# Designing a nanobody against an Armatimonadota phosphoesterase

Target, a phosphoesterase from an Armatimonadota bacterium: MKIGIMADSHDNLPKIRAAMELFAREGVGLILHAGDFVAPFAVRAMHGAPCRVLAVFGNNDGERVGLAKAFEAIGEVHPRIATAEVDGKRIGMVHQDELVAPIAAGNAFDLLVYGHTHRLDIRREGQTLIINPGEVGGWLTAKCTLVTLDTEQMEPKVWEV

Starting nanobody, numbered sequentially: QVQLQESGGGLVQAGGSLRLSCAASGTTISSNWTGWYRQAPGKEREFVATIHYDEYIYYADSVKGRFTISRDNAKNTVYLQMNSLKPEDTAVYYCAVVTYGRRIRQYWGQGTQVTVSS

Predicted structure:
């Protein structure tokens, strides 16, 4: 299965819509969003999602009740960590980069996704593939990036939108 | 337990039409993401169309305006209406479903051959 991975969209509605279109074209079957949406109206821009969205809150997500309610139509959002098993692969997702090292040391996941730093990071720690997809928002780096991952090969691909 | 059965493939002249069906059992397509993919000889499987449980529809650029995805919830069946067929549409067409339970899984049908002659 292909998984779409995004983070730090920070209310950039045109780029959020572009992300949904790209994930649809790529045949993505699950979207992971590592947080920082920020407003509930940003979730409405994700209503074009081609599949279910699994998310965590980021540090800038202050209207959490409104965000959680907006997510009911397209998936779910978790306070600190989200987990899933996808085609036998164990997936974990957090927003904060400081949680990555201790979680990876536990070897609980085949894929660990994080956000917060707005920087692309694709590396392995032992058997764990670690991905920060960069930012969809583009406000800090001027680059709007996404990642798709084929869970069969565990091979990520970076996209600029 | 989830099973997908494609049908409706065959040989057709360029400019012709076919309607593919994907009958599902062991899952409810109205609650799931359902899509069509195709694989031409010697190529990787590629996306064709998807229909979301919330009725959002998306098409690959190569088929926009020619293909229409739809579903019949009462028959638990997804359709792909293919019009204005071209030789490059020749492929095995696969139906796929993703289930979002405790374990997230993608299921594939066996495929149906579509051959478009010039």
């Amino acid at each position: 299965m292909k998984i779409g991975i995004m983070a730090d969209s920070h209310d950039n509605l045109p780029k959020i819509r572009a992300a949904m279109e790209l994930f649809a074209r790529e045949g993505v079957g699950l979207i992971l969003h590592a947080g920082d949406f920020v407003a509930p109206f940003a979730v409405r821009a994700m209503h074009g999602a081609p599949c279910r969205v699994l998310a965590v809150f980021g540090n800038n997500d202050g209207e959490r009740v409104g965000l959680a309610k907006a997510f009911e139509a397209i998936g779910e959002v978790h306070p600190r960590i989200a987990t899933a098993e996808v085609d036998g692969k164990r997936i974990g997702m957090v927003h904060q980069d400081e949680l990555v090292a201790p979680i990876a040391a536990g070897n609980a996941f085949d894929l660990l996704v994080y956000g917060h730093t707005h920087r692309l990071d694709i590396r392995r720690e032992g058997q764990t593939l670690i991905i920060n997809p960069g930012e969809v928002g583009g406000w800090l780096t001027a680059k709007c990036t996404l990642v798709t991952l084929d869970t069969e090969q565990m091979e990520p691909k970076v996209w600029e939108v | 337990q989830v099973q997908l059965q494609e049908s409706g493939g065959g040989l057709v002249q360029a400019g012709g039409s076919l309607r593919l069906s994907c009958a599902a059992s062991g899952t409810t397509i109205s609650s799931n993401w359902t899509g069509w993919y195709r694989q031409a000889p010697g190529k990787e499987r590629e996306f064709v169309a998807t229909i979301h449980y919330d009725e959002y529809i998306y098409y690959a650029d190569s088929v926009k305006g020619r293909f229409t995805i739809s579903r019949d919830n009462a028959k638990n069946t997804v359709y792909l209406q293919m019009n204005s067929l071209k030789p490059e549409d020749t492929a095995v067409y696969y139906c796929a479903v993703v289930t979002y339970g405790r374990r997230i899984r993608q299921y594939w049908g066996q495929g149906t051959q579509v051959t478009v002659s010039s």

All structures and binding changes described here were computed, and none was checked by measurement.

## CDR3 and the flanking loops

Round 1 introduced Ile104Tyr and Arg105Trp into the binder's CDR3. Ile104 had packed against target Met1, Leu30 and Val86 and paired its backbone with target Glu85 and Asp87, while Arg105 only grazed the surface. The variant was predicted to bind far less avidly than the starting design, which remained the working design. No reliable binding mode emerged, perhaps because an aromatic ring overfilled the hydrophobic site at 104.

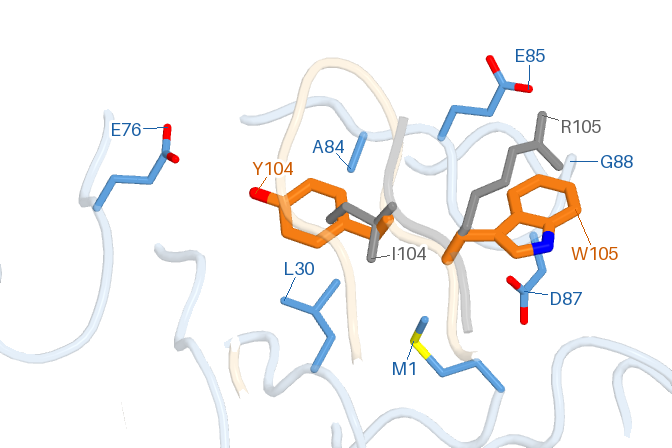
Ile104Tyr and Arg105Trp near target Met1, Leu30, Glu85 and Asp87, with old side chains gray, new ones orange and target residues blue. The close-ups each come from a single predicted structure, whose polar contacts are dashed; a bond that most other predictions lack is treated as absent in the text.

Round 2 paired Tyr56Arg in CDR2, where tyrosine lay against target His47, with Arg105Phe at the periphery. The modelled complex appeared as stable as the working design, which was retained. Arg56 hydrogen-bonded to the backbone of target His47 and Phe105 rested on target Asp87, but binder Trp33 lost its packing on target Pro50. Gains and losses may have cancelled.

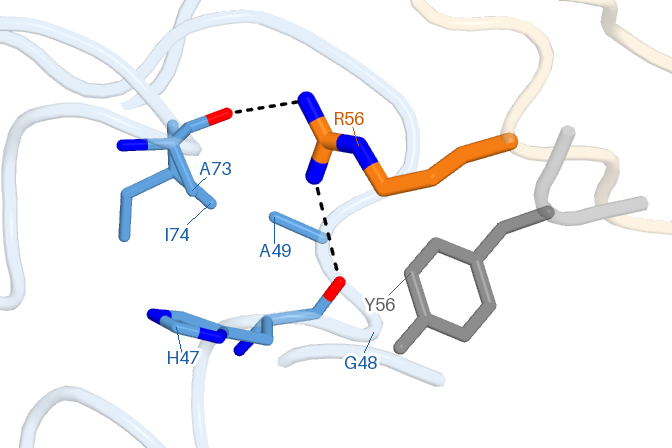
Tyr56Arg near target His47, Ala73 and Ile74.

Round 3 combined Asn32Asp, Trp33Tyr, Tyr53Ile and Gln106Arg. Trp33 had covered target Pro50 and Cys51, hydrogen-bonding to the proline's backbone, and Gln106 had met target Met1 and Asp87. Asn32 and Tyr53 made little or no contact. The complex was predicted to be tighter, and this variant became the working design. Tyr33 extended its packing to target Arg52, and Arg106 hydrogen-bonded to the backbone of target Gly27 and Val28. Either could have helped, since arginine is a good donor to exposed carbonyls and tyrosine stacks well against arginine.

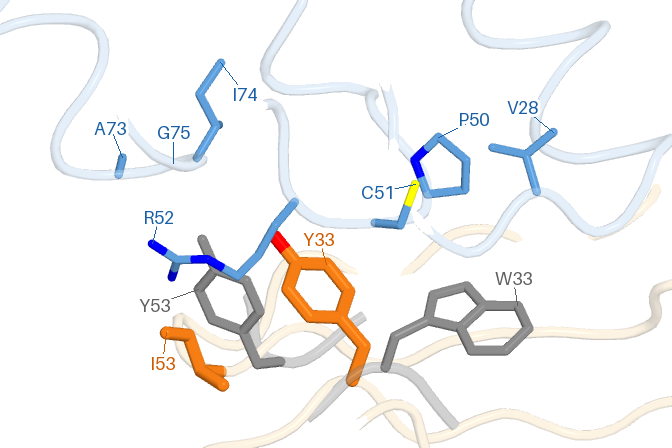
Trp33Tyr and Tyr53Ile near target Pro50, Cys51, Arg52 and Ala73.

Round 4 tested Tyr100Gln and Arg102Gly. Tyr100 had packed on target Leu30 and Arg52 and hydrogen-bonded to the backbone of target Gly29 and Arg52, whereas Arg102 merely brushed target Glu85. In the model, the pair severely compromised binding and was discarded. The binder had no dependable placement, plausibly because glutamine lacked the ring's flat surface, although glycine might also have loosened the loop.

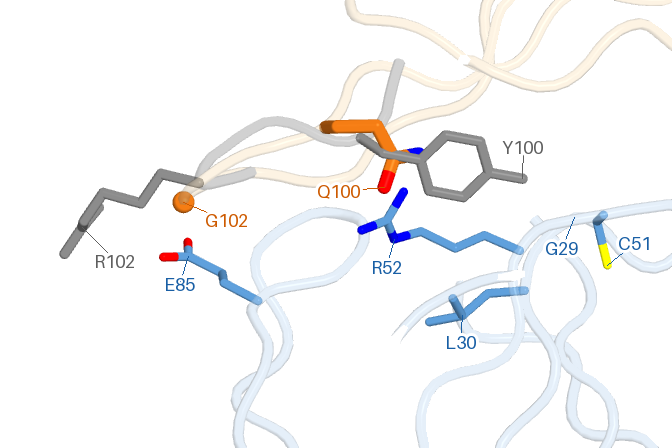
Tyr100Gln and Arg102Gly near target Gly29, Leu30, Arg52 and Glu85.

Round 5 made Ile104Phe and Arg106Ser, replacing the side chains on target Leu30 and Val86 and on target Met1, Gly27 and Val28, respectively. The mutations were predicted to reduce affinity sharply and were dropped. No convincing complex formed. A ring again seemed ill suited to 104, and serine was probably too short to replace arginine's bonds.

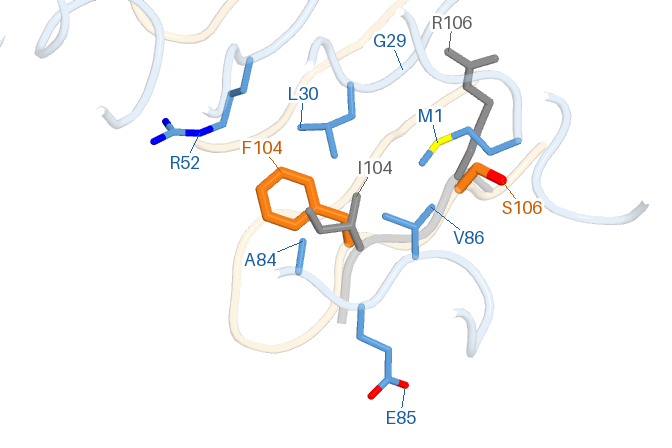
Ile104Phe and Arg106Ser near target Met1, Leu30 and Val86, with the variant laid onto the earlier design's pose.

## Around target Pro50 and Arg52

Round 6 brought together Tyr33His, Asp54Ile, Tyr58Arg and Arg106Asn. Tyr33 and Tyr58 had jointly covered target Gly48 through Arg52, Arg106 had bonded to the target backbone, and Asp54 had skimmed target Ala73. The computed complex showed greatly impaired binding, so the working design stood. With several contacts altered and no trustworthy structure, no single cause could be assigned.

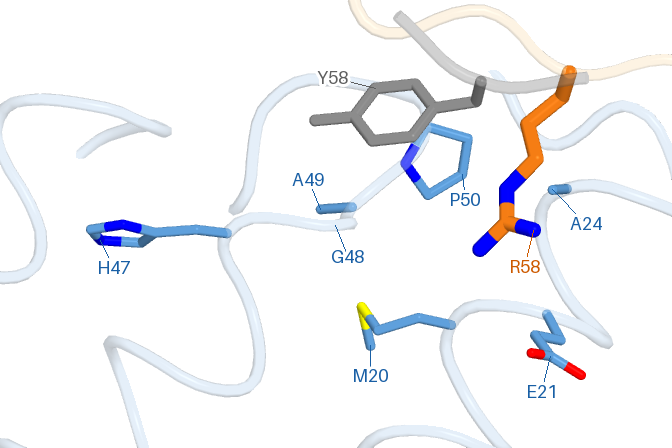
Tyr58Arg near target Ala24, Gly48, Ala49 and Pro50.

Round 7 tried Thr28Ile, at a position without steady contact, and Tyr58Ser, where the ring lay across target Gly48, Ala49 and Pro50. The variant was expected to bind more avidly and became the working design. Ile28 stayed off the target and Ser58 only just reached target Gly48, but binder Tyr56 gained packing on target Ala73 and Ile74. Removing bulk at 58 may have let CDR2 settle more closely.

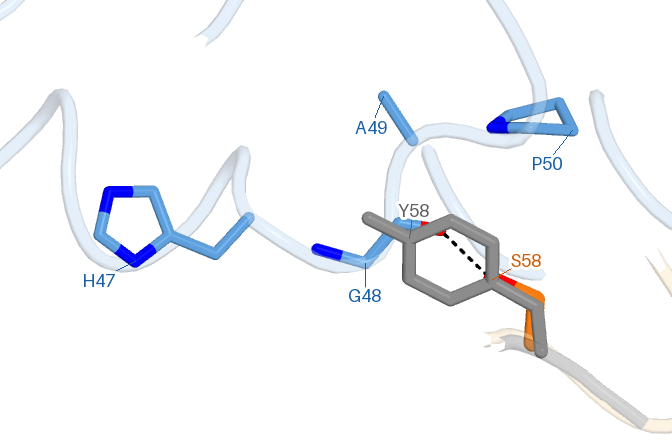
Tyr58Ser near target Gly48, Ala49 and Pro50.

Round 8 applied Tyr56Asp and Tyr100Phe. Tyr56 had spanned target His47, Ala73 and Ile74, and Tyr100 had bonded to the backbone of target Gly29 and Arg52. The complex appeared far less stable in the prediction, and the pair was rejected. No credible pose remained. Aspartate probably suited the largely nonpolar patch poorly, while phenylalanine lacked the hydroxyl for hydrogen bonding, and either loss might have sufficed.

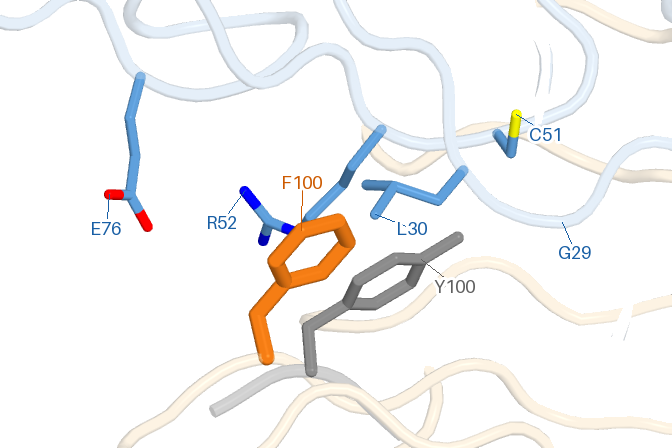
Tyr100Phe near target Gly29, Leu30 and Arg52.

Round 9 changed CDR2 with His52Asn and Asp54Ala. His52 had hydrogen-bonded to the backbone of target Ala73, and Asp54 had no lasting contact. The modelled complex was tighter, and both mutations entered the working design. Asn52 kept the hydrogen bond while Ala54 packed on target Ala73, suggesting that a methyl group suited this spot better than a carboxylate.

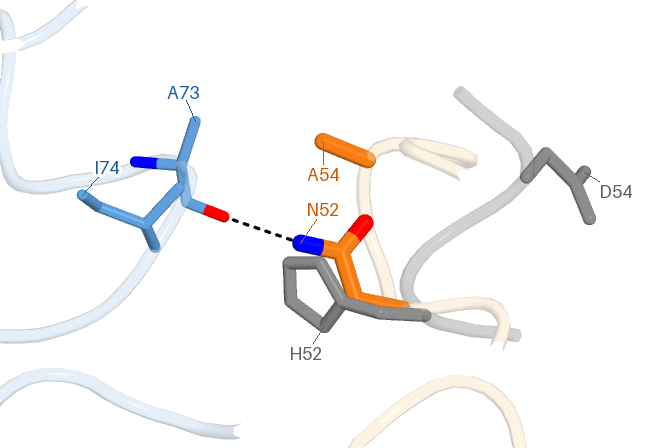
His52Asn and Asp54Ala near target Ala73 and Ile74.

## The acidic strand and the central contacts

Round 10 comprised Thr50Ser, Ser58His, Arg103Glu and Arg106Glu. Binder Thr50 had grazed target Ala49 and Pro50, and Ser58 had bonded to the backbone of target Gly48. Arg103 had formed a salt bridge with target Glu85, and Arg106 had met target Met1, Gly27 and Val28. The set appeared to compromise predicted binding and was set aside. His58 added packing, but Glu103 and Glu106 faced target Glu85 and Asp87, respectively, and binder Tyr33 and Ala54 lost contacts. Charge repulsion may have contributed.

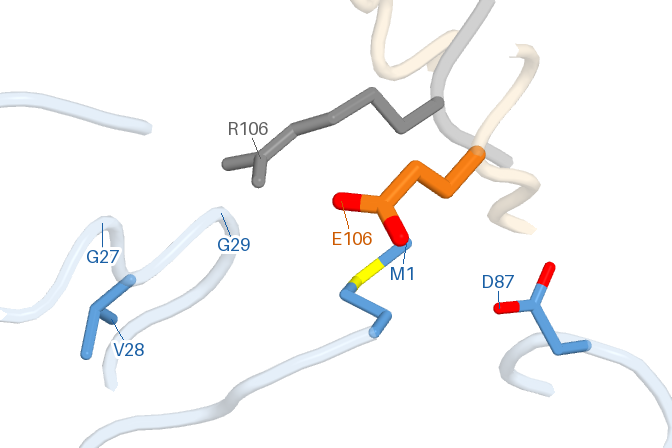
Arg106Glu near target Met1, Gly27, Val28 and Asp87.

Round 11 retested Arg103Glu, at the salt bridge to target Glu85, alongside Val98Thr, where valine packed on target Met1. The pair was predicted to preserve affinity, leaving the working design unchanged. Thr98 made only glancing contact. Glu103 sat near the like charge but hydrogen-bonded to the backbone of target Gly88. The salt bridge therefore seemed dispensable, and round 10's decline probably involved its other mutations.

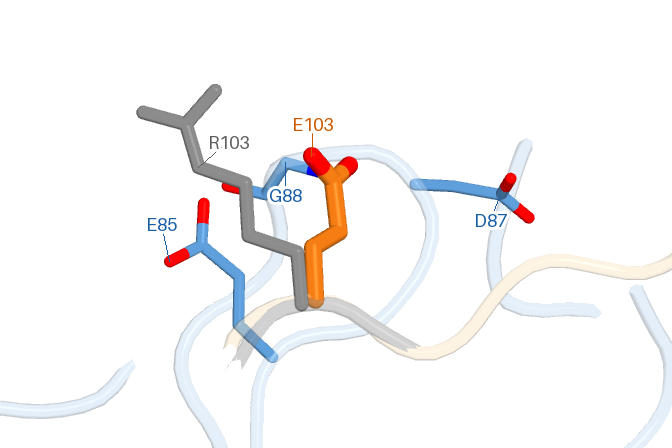
Arg103Glu near target Glu85, Asp87 and Gly88.

Round 12 combined Tyr33Trp, Ser58Val, Val98Thr and Tyr100Ile. The old residues had contacted target Pro50 through Arg52, Gly48, Met1, and Gly29, Leu30 and Arg52, respectively. Computed binding was greatly impaired, and the variant was abandoned. Trp33 still packed broadly, but Val58 lost serine's hydrogen bond, and Ile100 kept only packing on target Arg52. The missing bonds to the target backbone offered a likely explanation.

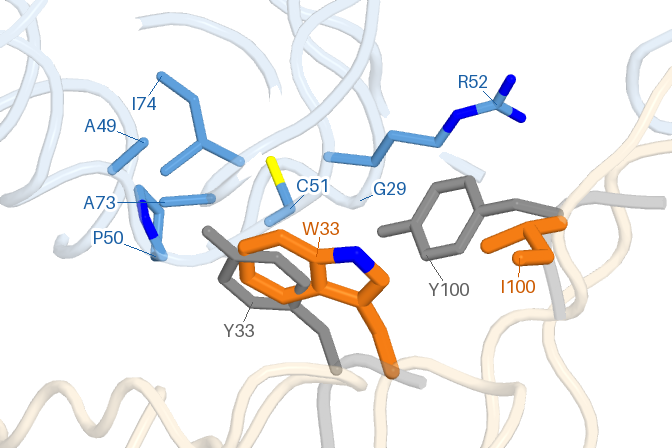
Tyr33Trp and Tyr100Ile near target Gly29, Pro50, Arg52 and Ile74.

Round 13 paired Ile29Val, at a CDR1 position without steady contact, with Val98Thr, beside target Met1. The variant was predicted to bind more avidly and became the working design. Neither new side chain made firm contact. Elsewhere, binder Ser31 gained target Arg52 and binder Phe47 and Thr50 engaged target Pro50, while Tyr33, Ala54 and Tyr56 each lost an interaction. The effect seemed indirect, and the contacts did not clearly explain it.

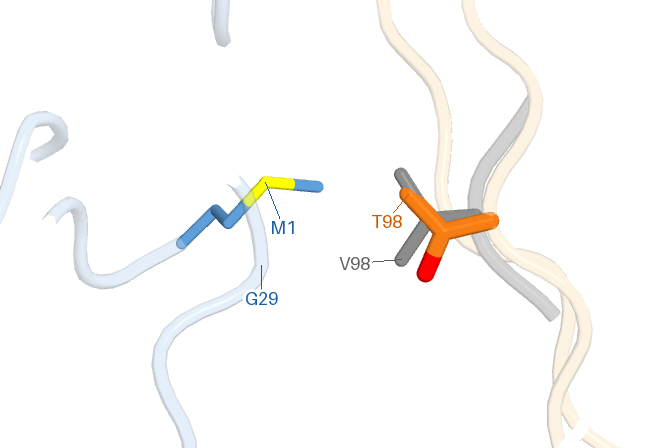
Val98Thr near target Met1 and Gly29.

## CDR2 and its neighbors

Round 14 introduced Tyr33Asn, Thr50Leu, Tyr56Ser and Ile57Gln. Binder Tyr33 and Thr50 had both held target Pro50, Tyr56 had covered target His47, Ala73 and Ile74, and Ile57 was marginal. The modelled complex appeared much less stable and was not pursued. The binder shifted, Asn33 packed only on target Cys51 despite bonding to the Pro50 backbone, Leu50 lost threonine's hydrogen bond, and Ser56 scarcely reached the target. Losing both aromatic surfaces probably mattered.

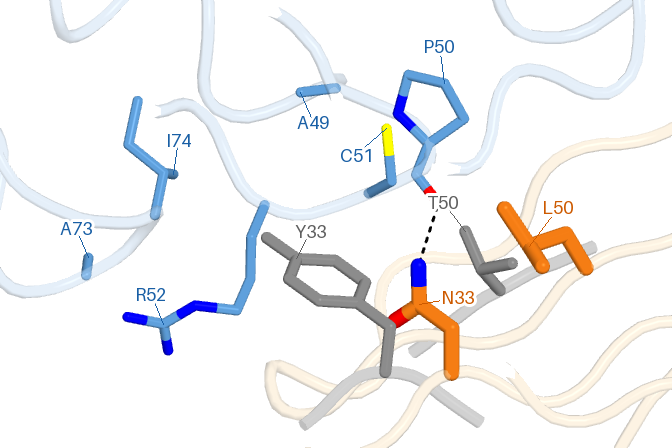
Tyr33Asn and Thr50Leu near target Pro50, Cys51 and Arg52.

Round 15 made Glu55Asp and Ile57Thr. Glu55 had no steady partner, and Ile57 only brushed target His47 and Gly48. The complex was predicted to be no different, so the working design was kept. The replacements were equally detached, consistent with peripheral positions.

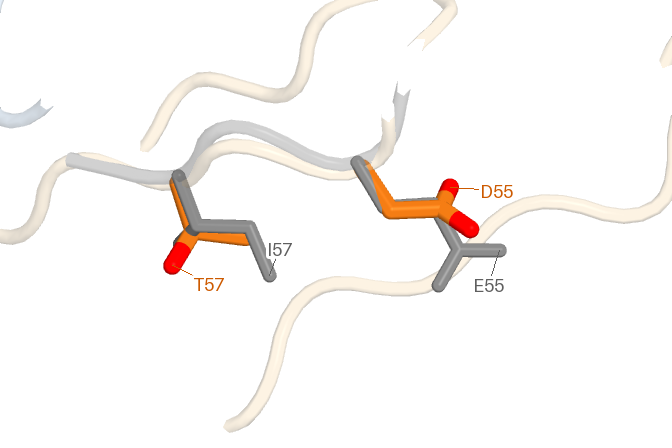
Ile57Thr and Glu55Asp, with no target residue close enough to be drawn.

Round 16 combined the peripheral Ile57Thr with Ser31Ile, where serine lay against target Arg52. The pair appeared to weaken computed binding and was rejected. Neither new residue held a contact, and binder Ser58 lost its packing on target Pro50. Because Ile57Thr had seemed tolerated in round 15, Ser31Ile was the likelier cause.

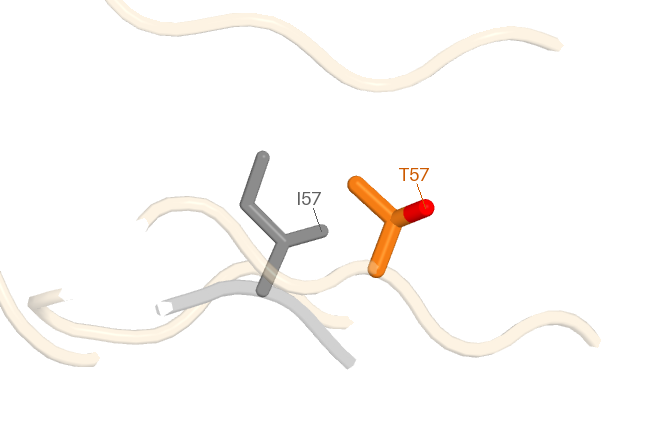
Ile57Thr, with no target residue close enough to be drawn.

Round 17 tested Tyr33Glu, Tyr56Asn, Ile104Val and Arg106Phe. The tyrosines had covered the patches around target Pro50 and Ile74, Ile104 had packed on target Met1, Leu30 and Val86, and Arg106 had bonded to target Gly27. The set was predicted to reduce affinity drastically and was discarded. No reliable complex was obtained, probably because several anchors were weakened together.

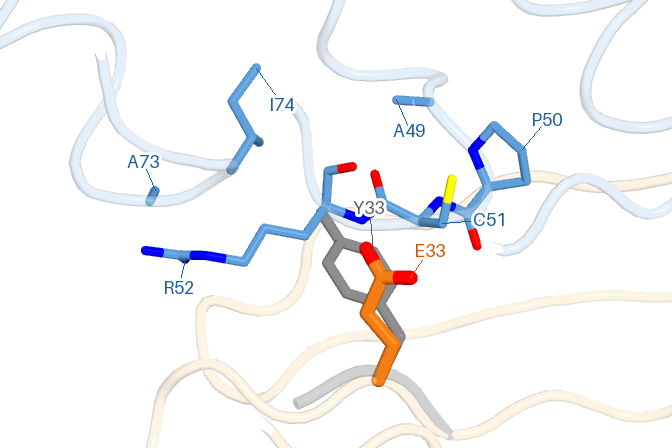
Tyr33Glu near target Pro50, Cys51 and Arg52, with the variant laid onto the earlier design's pose.

## What the target favors

The best design came from round 13 and was predicted to bind far better than the starting nanobody, with a confidently modelled interface.

Its sequence: QVQLQESGGGLVQAGGSLRLSCAASGTIVSSDYTGWYRQAPGKEREFVATINIAEYISYADSVKGRFTISRDNAKNTVYLQMNSLKPEDTAVYYCAVTTYGRRIRRYWGQGTQVTVSS

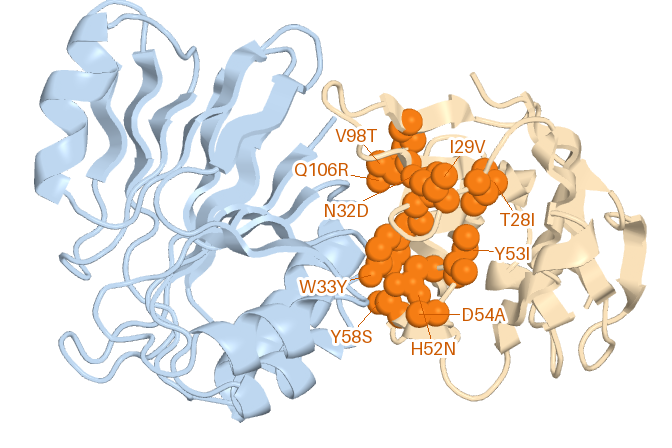
The whole final complex, with the target pale blue, the binder pale orange and side chains that differ from the start as orange spheres.

The predictions favored three tyrosines on the binder: Tyr33 over target Pro50, Cys51 and Arg52, Tyr56 across target His47, Ala73 and Ile74, and Tyr100 on target Leu30 and Arg52, with its hydroxyl available to the backbone. They also favored Ile104 against target Met1, Leu30 and Val86, with its backbone paired to target Glu85.

Around these anchors, the models preferred side chains that hydrogen-bond to the target backbone: binder Thr50 to Pro50, Asn52 to Ala73, Ser58 to Gly48 and Arg106 to Gly27. A small serine at binder position 31 was also favored, whereas 55, 57 and 103 appeared tolerant.

Because mutations came in groups, the individual preferences remained inferences. The predictions argued against rings or valine at 104, any tested replacement of Tyr100, short polar or acidic residues at 33 and 56, bulk at 58, and exchanging Arg106 for serine, asparagine, glutamate or phenylalanine.